# Mutating a minibinder against a SWIM-type domain protein

The target is a SWIM-type domain-containing protein from Haliscomenobacter.

Target sequence: MGVPFYLAEMEDTFSRDVLIAGEDLWLDGALVGLEEYRYRWTAKVYAGRIEQVSLKLRGDEVIAISCTCPVKGLCAHLAALVMAVQERVEES

Starting binder: SRRKREVRAIRELIGEMKAREMKDMSEKEKRYLIFRAYQEVRRLERAGMSEEEIVAYSEYKKNRATSAIDRLFYKIAIAIARLIYRLRRNQ

Predicted complex (target, then binder):
């Protein structure tokens, strides 16, 4: 159901429209409160509603995802989370 | 952040490009093409390529491309590589 995928594969994993919407959310700062604990990354995404998003990494592989939005699977909120996680990992 | 600054700069750069292939593209199509071209540059960076290697590789791919959209893709990738490395040098 969308997992597993490597962080570097996200552009081939998420659909075109979802990537565009996720990039806008990420770029506009809609994703806040990014925290990591034991390879689980969580955040809130403000996009009309407030959604809770999470993913779990095994190395550089996303092995679990969750979002409170109605979309089953790979939504724009999760795309924004993946972009934020990539950014954080690249900065460390 | 650096990456957010790069994305904003890239959108401005491509918004100023005049390419025949872009005349009939929607803004969504342009946005997607820009997104994929930036990701290609980042992929090449992760593979250890320098600015000049990225440009040379992209020039090679552009010259061998058989579709107008693929040629445009690599033209954008070259422009992106030159822009982001210029930005990084000026920090």
């Amino acid at each position: 159901m969308g997992v597993p995928f490597y962080l570097a594969e996200m552009e081939d994993t998420f659909s075109r429209d979802v990537l565009i919407a996720g990039e806008d959310l990420w770029l506009d700062g809609a994703l806040v409160g990014l925290e990591e604990y034991r390879y689980r990354w969580t955040a809130k995404v403000y996009a009309g509603r407030i959604e809770q998003v999470s993913l779990k990494l095994r190395g550089d592989e996303v092995i679990a995802i969750s979002c409170t939005c109605p979309v089953k699977g790979l939504c724009a909120h999760l795309a924004a989370l993946v972009m934020a996680v990539q950014e954080r990992v690249e900065e460390s | 952040s650096r990456r957010k600054r790069e994305v904003r700069a890239i959108r401005e750069l491509i918004g100023e490009m005049k390419a025949r292939e872009m005349k009939d593209m929607s803004e969504k199509e342009k946005r997607y093409l820009i997104f994929r071209a930036y990701q290609e540059v980042r992929r090449l960076e992760r593979a250890g390529m320098s600015e000049e290697e990225i440009v040379a590789y992209s020039e090679y791919k552009k010259n061998r491309a058989t579709s107008a959209i693929d040629r445009l893709f690599y033209k954008i990738a070259i422009a992106i590589a030159r822009l982001i490395y210029r930005l990084r040098r000026n920090q």

All structures and binding effects described here are computed predictions, not measurements.

## Trial 1: R3F+R8K+R42W

Binding-wise, the R3F+R8K+R42W variant is predicted to be severely impaired. In the starting binder, Arg3 and Arg42 form salt bridges to target Glu90, Arg3 also leans on target Trp26, and Arg8 hydrogen-bonds to the backbone of target Leu27. The variant cannot be placed reliably. Lost charge pairing around Glu90 is a plausible cause, but no single mutation can be blamed. The start remains the working design.

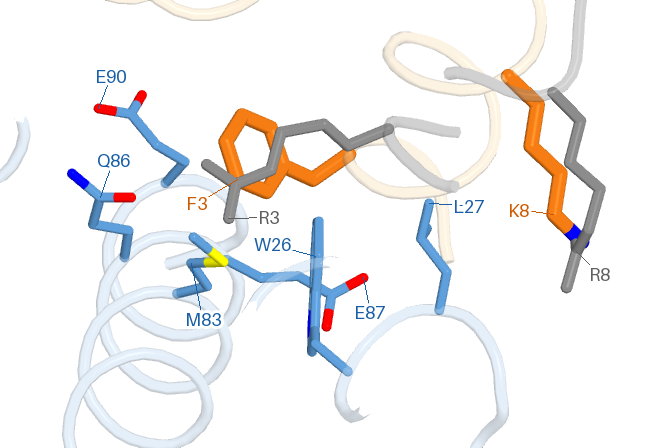
R3F and R8K near target Trp26, Leu27 and Glu90, with old side chains gray, new ones orange and target residues blue. Each close-up shows one of several predicted models, with close polar atoms joined by dashes; a bond that most other predictions lack is treated as absent in the text.

## Trial 2: E29D

As long as E29D is included, the binder is expected to outbind the working design. Binder Glu29 has no stable partner, whereas Asp29 forms a salt bridge with target Arg16. The charge is the same, so the shorter side chain probably positions it better. E29D is kept.

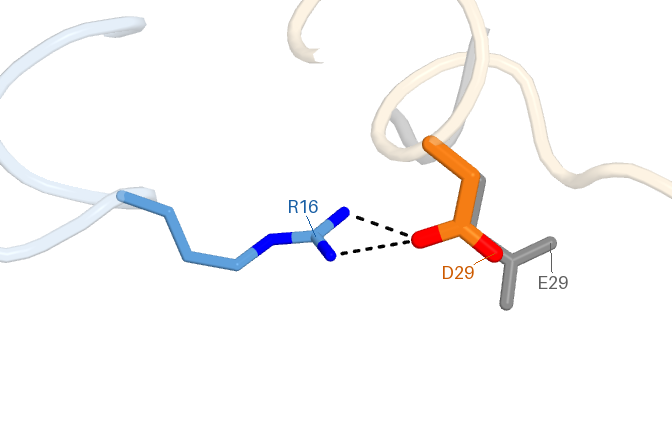
E29D beside target Arg16.

## Trial 3: K28W+F35H

With K28W+F35H, the modelled binder holds the target far less avidly. On binder helix 2, Trp28 gives up lysine's salt bridge to target Asp17 and lies across Asp17, Ile20 and Ala21. Binder His35 hydrogen-bonds to target Glu11 and Glu23 but loses phenylalanine's contact with Met83. The new polar bonds may be poor compensation for hydrophobic packing, though either mutation could be responsible. Both are dropped.

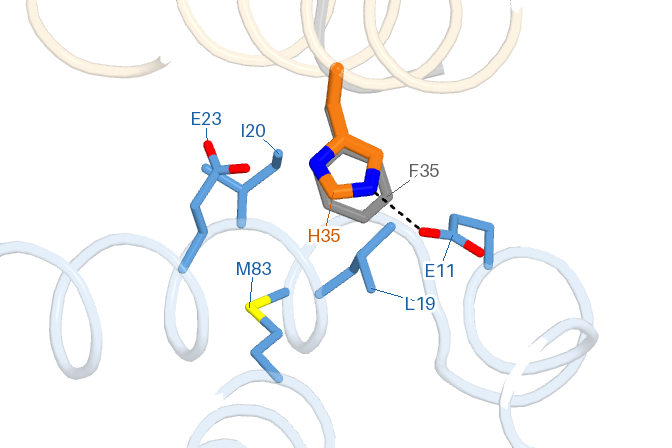
F35H among target Glu11, Leu19, Glu23 and Met83.

## Trial 4: R11F+R36D+Q39R

For R11F+R36D+Q39R, predicted binding is badly impaired, and no dependable complex emerges. The mutations remove binder Arg11's salt bridges to target Glu23 and Asp24, reverse the charge facing target Asp12, and replace the glutamine resting against target Glu11. Less favorable electrostatics on this acidic surface may contribute. The set is discarded.

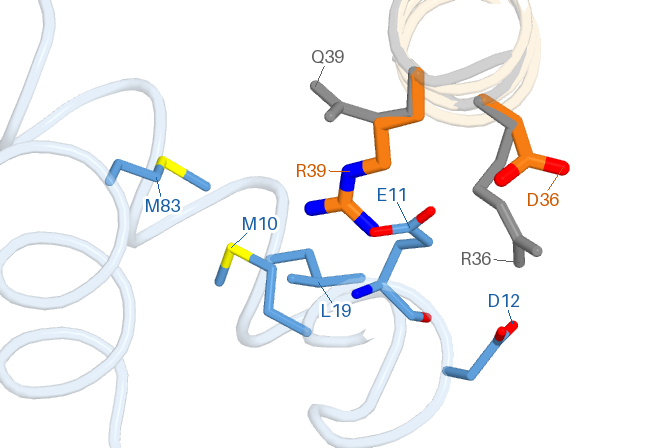
Q39R and R36D laid onto the earlier design's pose, near target Glu11 and Asp12.

## Trial 5: R36A

Carrying R36A, the binder is predicted to outperform the working design. Alanine surrenders the salt bridge to target Asp12 and only grazes Glu11, but its helix 2 neighbors gain: Lys28 settles against target Asp17, Arg31 hydrogen-bonds to the backbone of target Ile20, and Tyr32 reaches target Leu19. Removing a long side chain may let the helix seat better. R36A is carried forward.

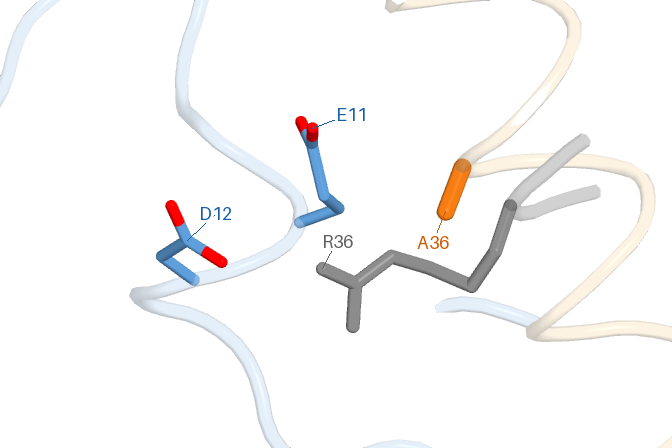
R36A opposite target Glu11 and Asp12.

## Trial 6: D24G+K28L+V55A

With D24G+K28L+V55A, the binder is expected to bind more avidly. Binder Leu28 trades a salt bridge to target Asp17 for packing along target Arg16, Asp17 and Ile20, while binder Arg31 loses its backbone hydrogen bond to Ile20. Leucine plausibly suits the isoleucine and the carbon stems of its charged neighbors. Binder positions 24, in a loop, and 55, in helix 3, make no lasting target contact, but indirect contributions cannot be excluded. All three mutations are kept.

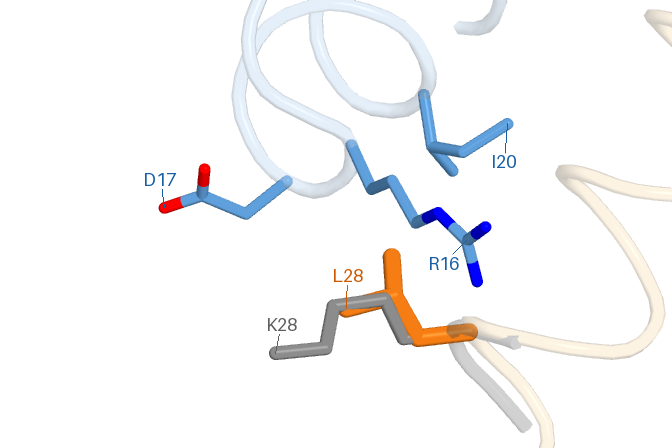
K28L against target Arg16, Asp17 and Ile20.

## Trial 7: R3L+G15N+Q39M

In computed binding, the R3L+G15N+Q39M variant is greatly impaired. Binder Gln39 by now hydrogen-bonds to target Glu11, Gln86 and the Ala8 backbone; methionine retains only the packing against Glu11. Binder Tyr32 also lets go of Glu11, and Leu3 lacks arginine's bridge to target Glu90. Binder position 15 stays out of contact. The lost glutamine network is a likely but unproven culprit, and nothing is retained.

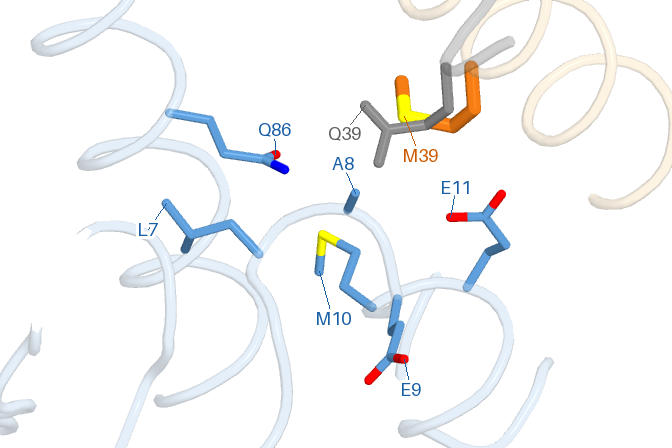
Q39M near target Ala8, Glu11 and Gln86.

## Trial 8: R3M+L83I

Once R3M+L83I is included, the binder is predicted to outbind the working design. On binder helix 1, Met3 keeps the contacts with target Trp26 and Glu87 and lies against Glu90 in place of the salt bridge. The backbones of binder Arg2 and Met3 also gain hydrogen bonds to target Glu91. Flexible methionine may help this helix end settle, although L83I, off the interface in helix 4, is not tested separately. Both join the working design.

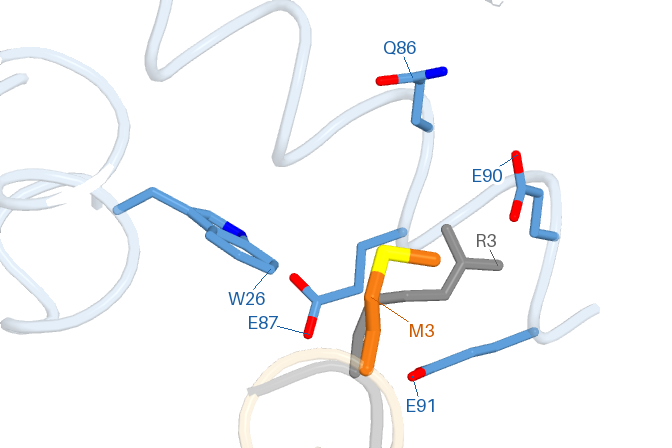
R3M among target Trp26, Glu87, Glu90 and Glu91.

## Trial 9: L28Y

With L28Y, the binder is modelled to bind less avidly. Tyrosine still meets target Asp17 and Ile20 but loses Arg16, and binder Arg31's restored hydrogen bond to the Ile20 backbone does not make up the difference. A flat ring seems to fit this patch less well than leucine, which stays.

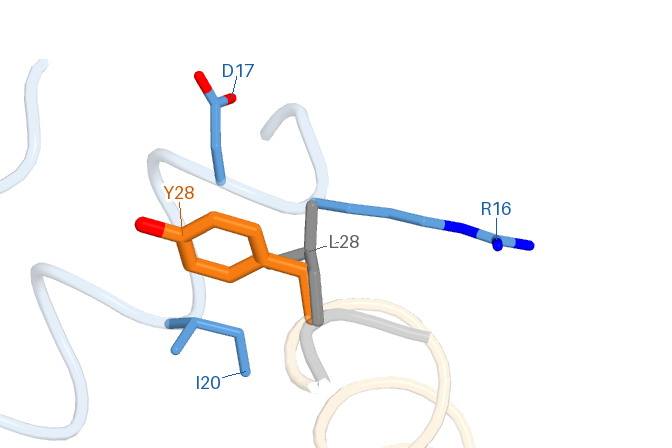
L28Y beside target Arg16, Asp17 and Ile20.

## Trial 10: S1R+V7M+R31V

Binding-wise, S1R+V7M+R31V is computed to be heavily impaired, with no trustworthy docking arrangement. In the working design, Ser1 hydrogen-bonds to target Glu87, Val7 nestles against target Trp26 and Leu27, and Arg31 bridges target Glu23 and Asp24. Valine cannot replace that charge pairing, though the other mutations may also hurt. All are dropped.

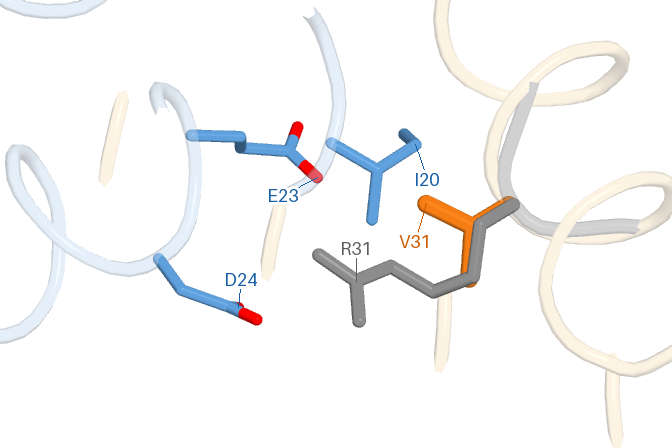
R31V laid onto the earlier design's pose, facing target Ile20, Glu23 and Asp24.

## Trial 11: R46A

With R46A in place, predicted binding tracks the working design closely. Binder Arg46's salt bridge to target Glu90 disappears, as do the backbone hydrogen bonds from binder Arg2 and Met3 to target Glu91. The contacts do not explain why this costs so little; perhaps binder Arg42 satisfies Glu90 well enough. The mutation is not adopted.

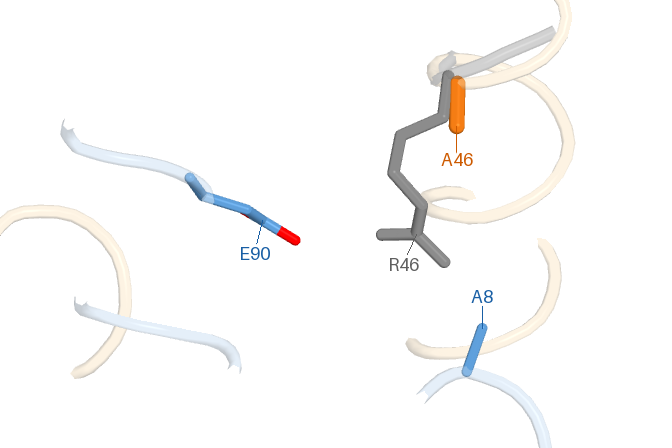
R46A with target Ala8 and Glu90.

## Trial 12: L28A+D29G+R31K

With L28A+D29G+R31K, the binder is expected to bind much less avidly. Binder Ala28 hardly reaches target Asp17 and Ile20, Gly29 loses the bridge to target Arg16, and Lys31 pairs with target Asp24 but no longer Glu23. Binder Arg11 picks up Glu23, apparently too little to offset the combined losses along helix 2. The working design stands.

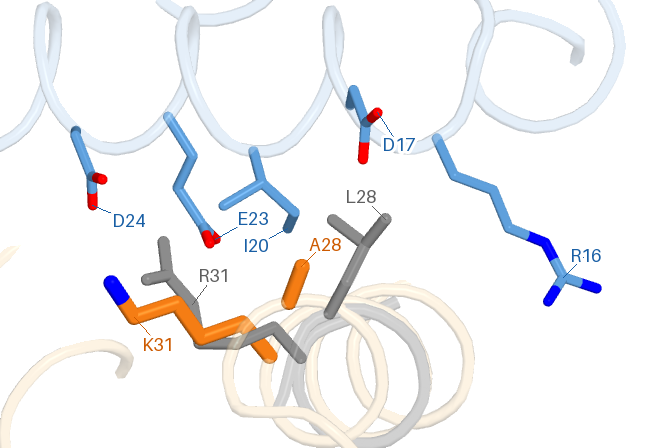
R31K and L28A near target Asp17, Ile20, Glu23 and Asp24.

## Trial 13: Q39E

The Q39E variant's predicted binding is sharply impaired. Glutamate has nearly glutamine's shape, but it sets a negative charge beside target Glu11 and lacks the amide's hydrogen-bond donor. The bonds to target Glu11 and the Ala8 backbone vanish, and binder Arg43 loses its packing against Ala8. Repulsion and lost hydrogen bonding probably act together, and Gln39 stays.

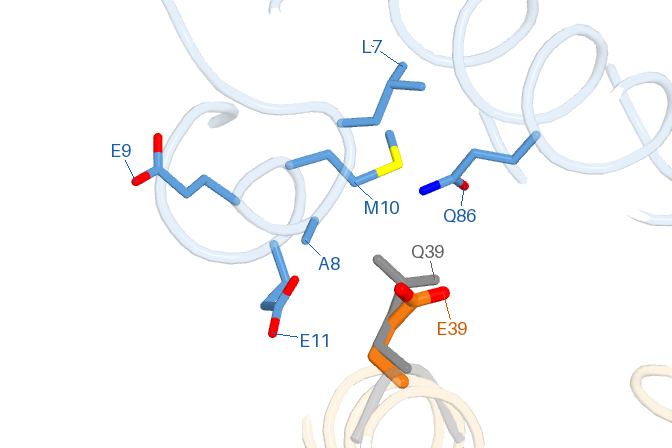
Q39E beside target Ala8 and Glu11.

## Trial 14: M3T+Y32W+Q39L

As long as it carries M3T+Y32W+Q39L, the binder is predicted to fall far short of the working design, and its placement becomes uncertain. Binder Tyr32 normally lies against target Glu11, Arg16 and Leu19 and hydrogen-bonds to the Glu11 backbone. Tryptophan may not fit there, but shortening binder Met3 and removing the Gln39 amide are also suspects. None is kept.

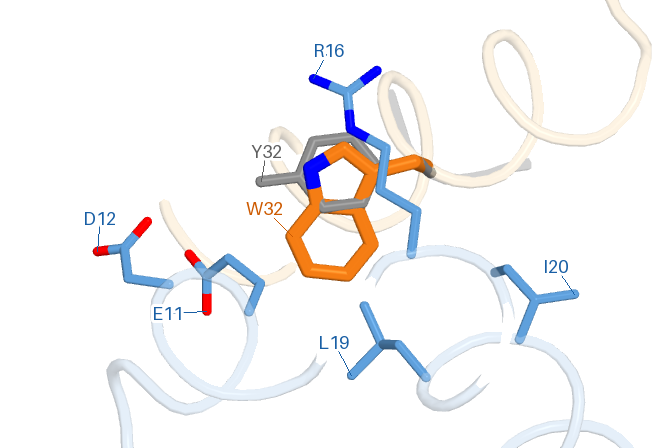
Y32W laid onto the earlier design's pose, among target Glu11, Arg16 and Leu19.

## Trial 15: R42Y

With R42Y, the binder is computed to bind far less avidly, and no convincing complex forms. This mutation alone removes a salt bridge to target Glu90. Binder Arg46 shares that partner yet appears dispensable, so either Arg42 supplies the more important charge or the tyrosine ring is poorly accommodated. Arg42 is retained.

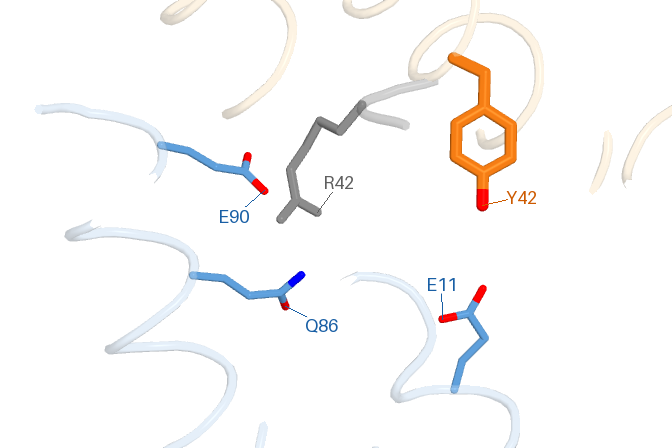
R42Y laid onto the earlier design's pose, near target Glu11, Gln86 and Glu90.

## Trial 16: Q39S

In modelled binding, the Q39S variant is impaired. Serine only brushes target Glu11 and seems too short to make glutamine's hydrogen bonds to Glu11 and Ala8. The penalty is smaller than with glutamate, consistent with losing those bonds without adding repulsion. Q39S is set aside.

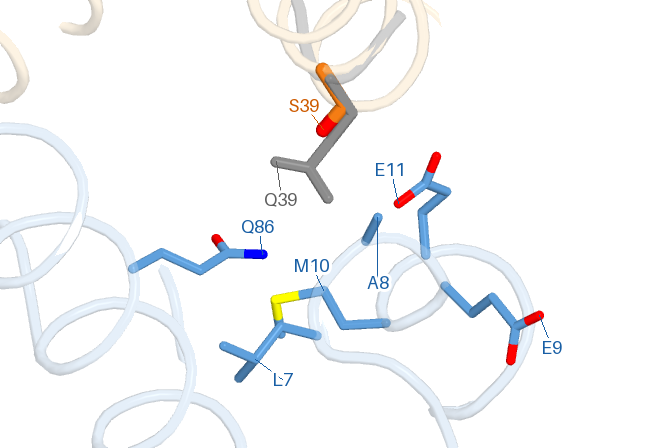
Q39S near target Ala8 and Glu11.

## Trial 17: K18F

With K18F included, the binder is expected to bind about as well as the working design. Neither lysine nor phenylalanine at this helix 1 position steadily touches the target, which probably explains the indifference. The mutation is not carried forward.

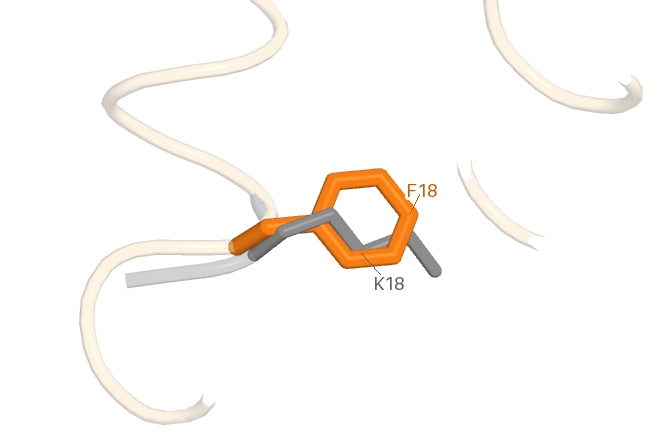
K18F, with no target residue close enough to be drawn.

## The final design

The best design comes from trial 8 and combines R3M+D24G+K28L+E29D+R36A+V55A+L83I. It is predicted to bind far better than the start, with a confidently modelled interface.

Final binder: SRMKREVRAIRELIGEMKAREMKGMSELDKRYLIFAAYQEVRRLERAGMSEEEIAAYSEYKKNRATSAIDRLFYKIAIAIARIIYRLRRNQ

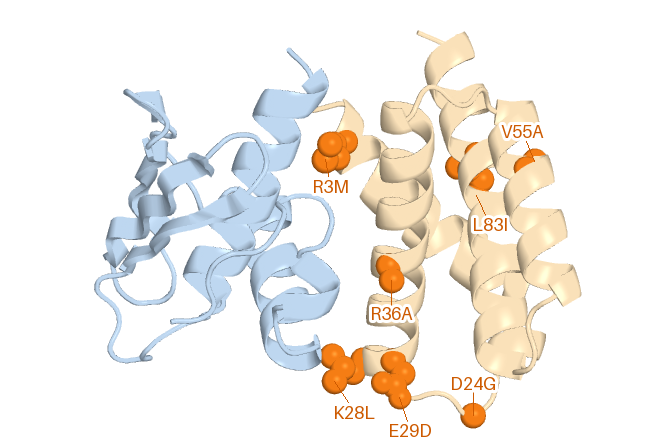
The whole final complex, with the target pale blue, the binder pale orange and side chains that differ from the start as orange spheres.

## What this target wants

The predictions favor a binder whose helix 2 covers a hydrophobic patch and pairs with the charges around it. Aliphatic Leu28 and aromatic Tyr32 and Phe35 together cover target Leu19, Ile20 and Met83. Binder Asp29 meets target Arg16, Arg31 spans target Glu23 and Asp24, and Arg42 pairs with target Glu90. Binder position 39 does best with glutamine, a neutral amide long enough to reach target Ala8 and Glu11, and position 36 with a small alanine. On helix 1, nonpolar Met3 and Val7 rest on the patch around target Trp26 and Leu27.

Single mutations support the preferences at binder positions 28, 29, 36, 39 and 42; the rest rely on modelled contacts and grouped mutations. The predictions argue against an acidic or short side chain at 39, tyrosine at 28 or 42, and trimming 28, 29 and 31 together. They do not favor every salt bridge equally: those from binder positions 3, 28 and 36 are all given up in variants with better predicted binding.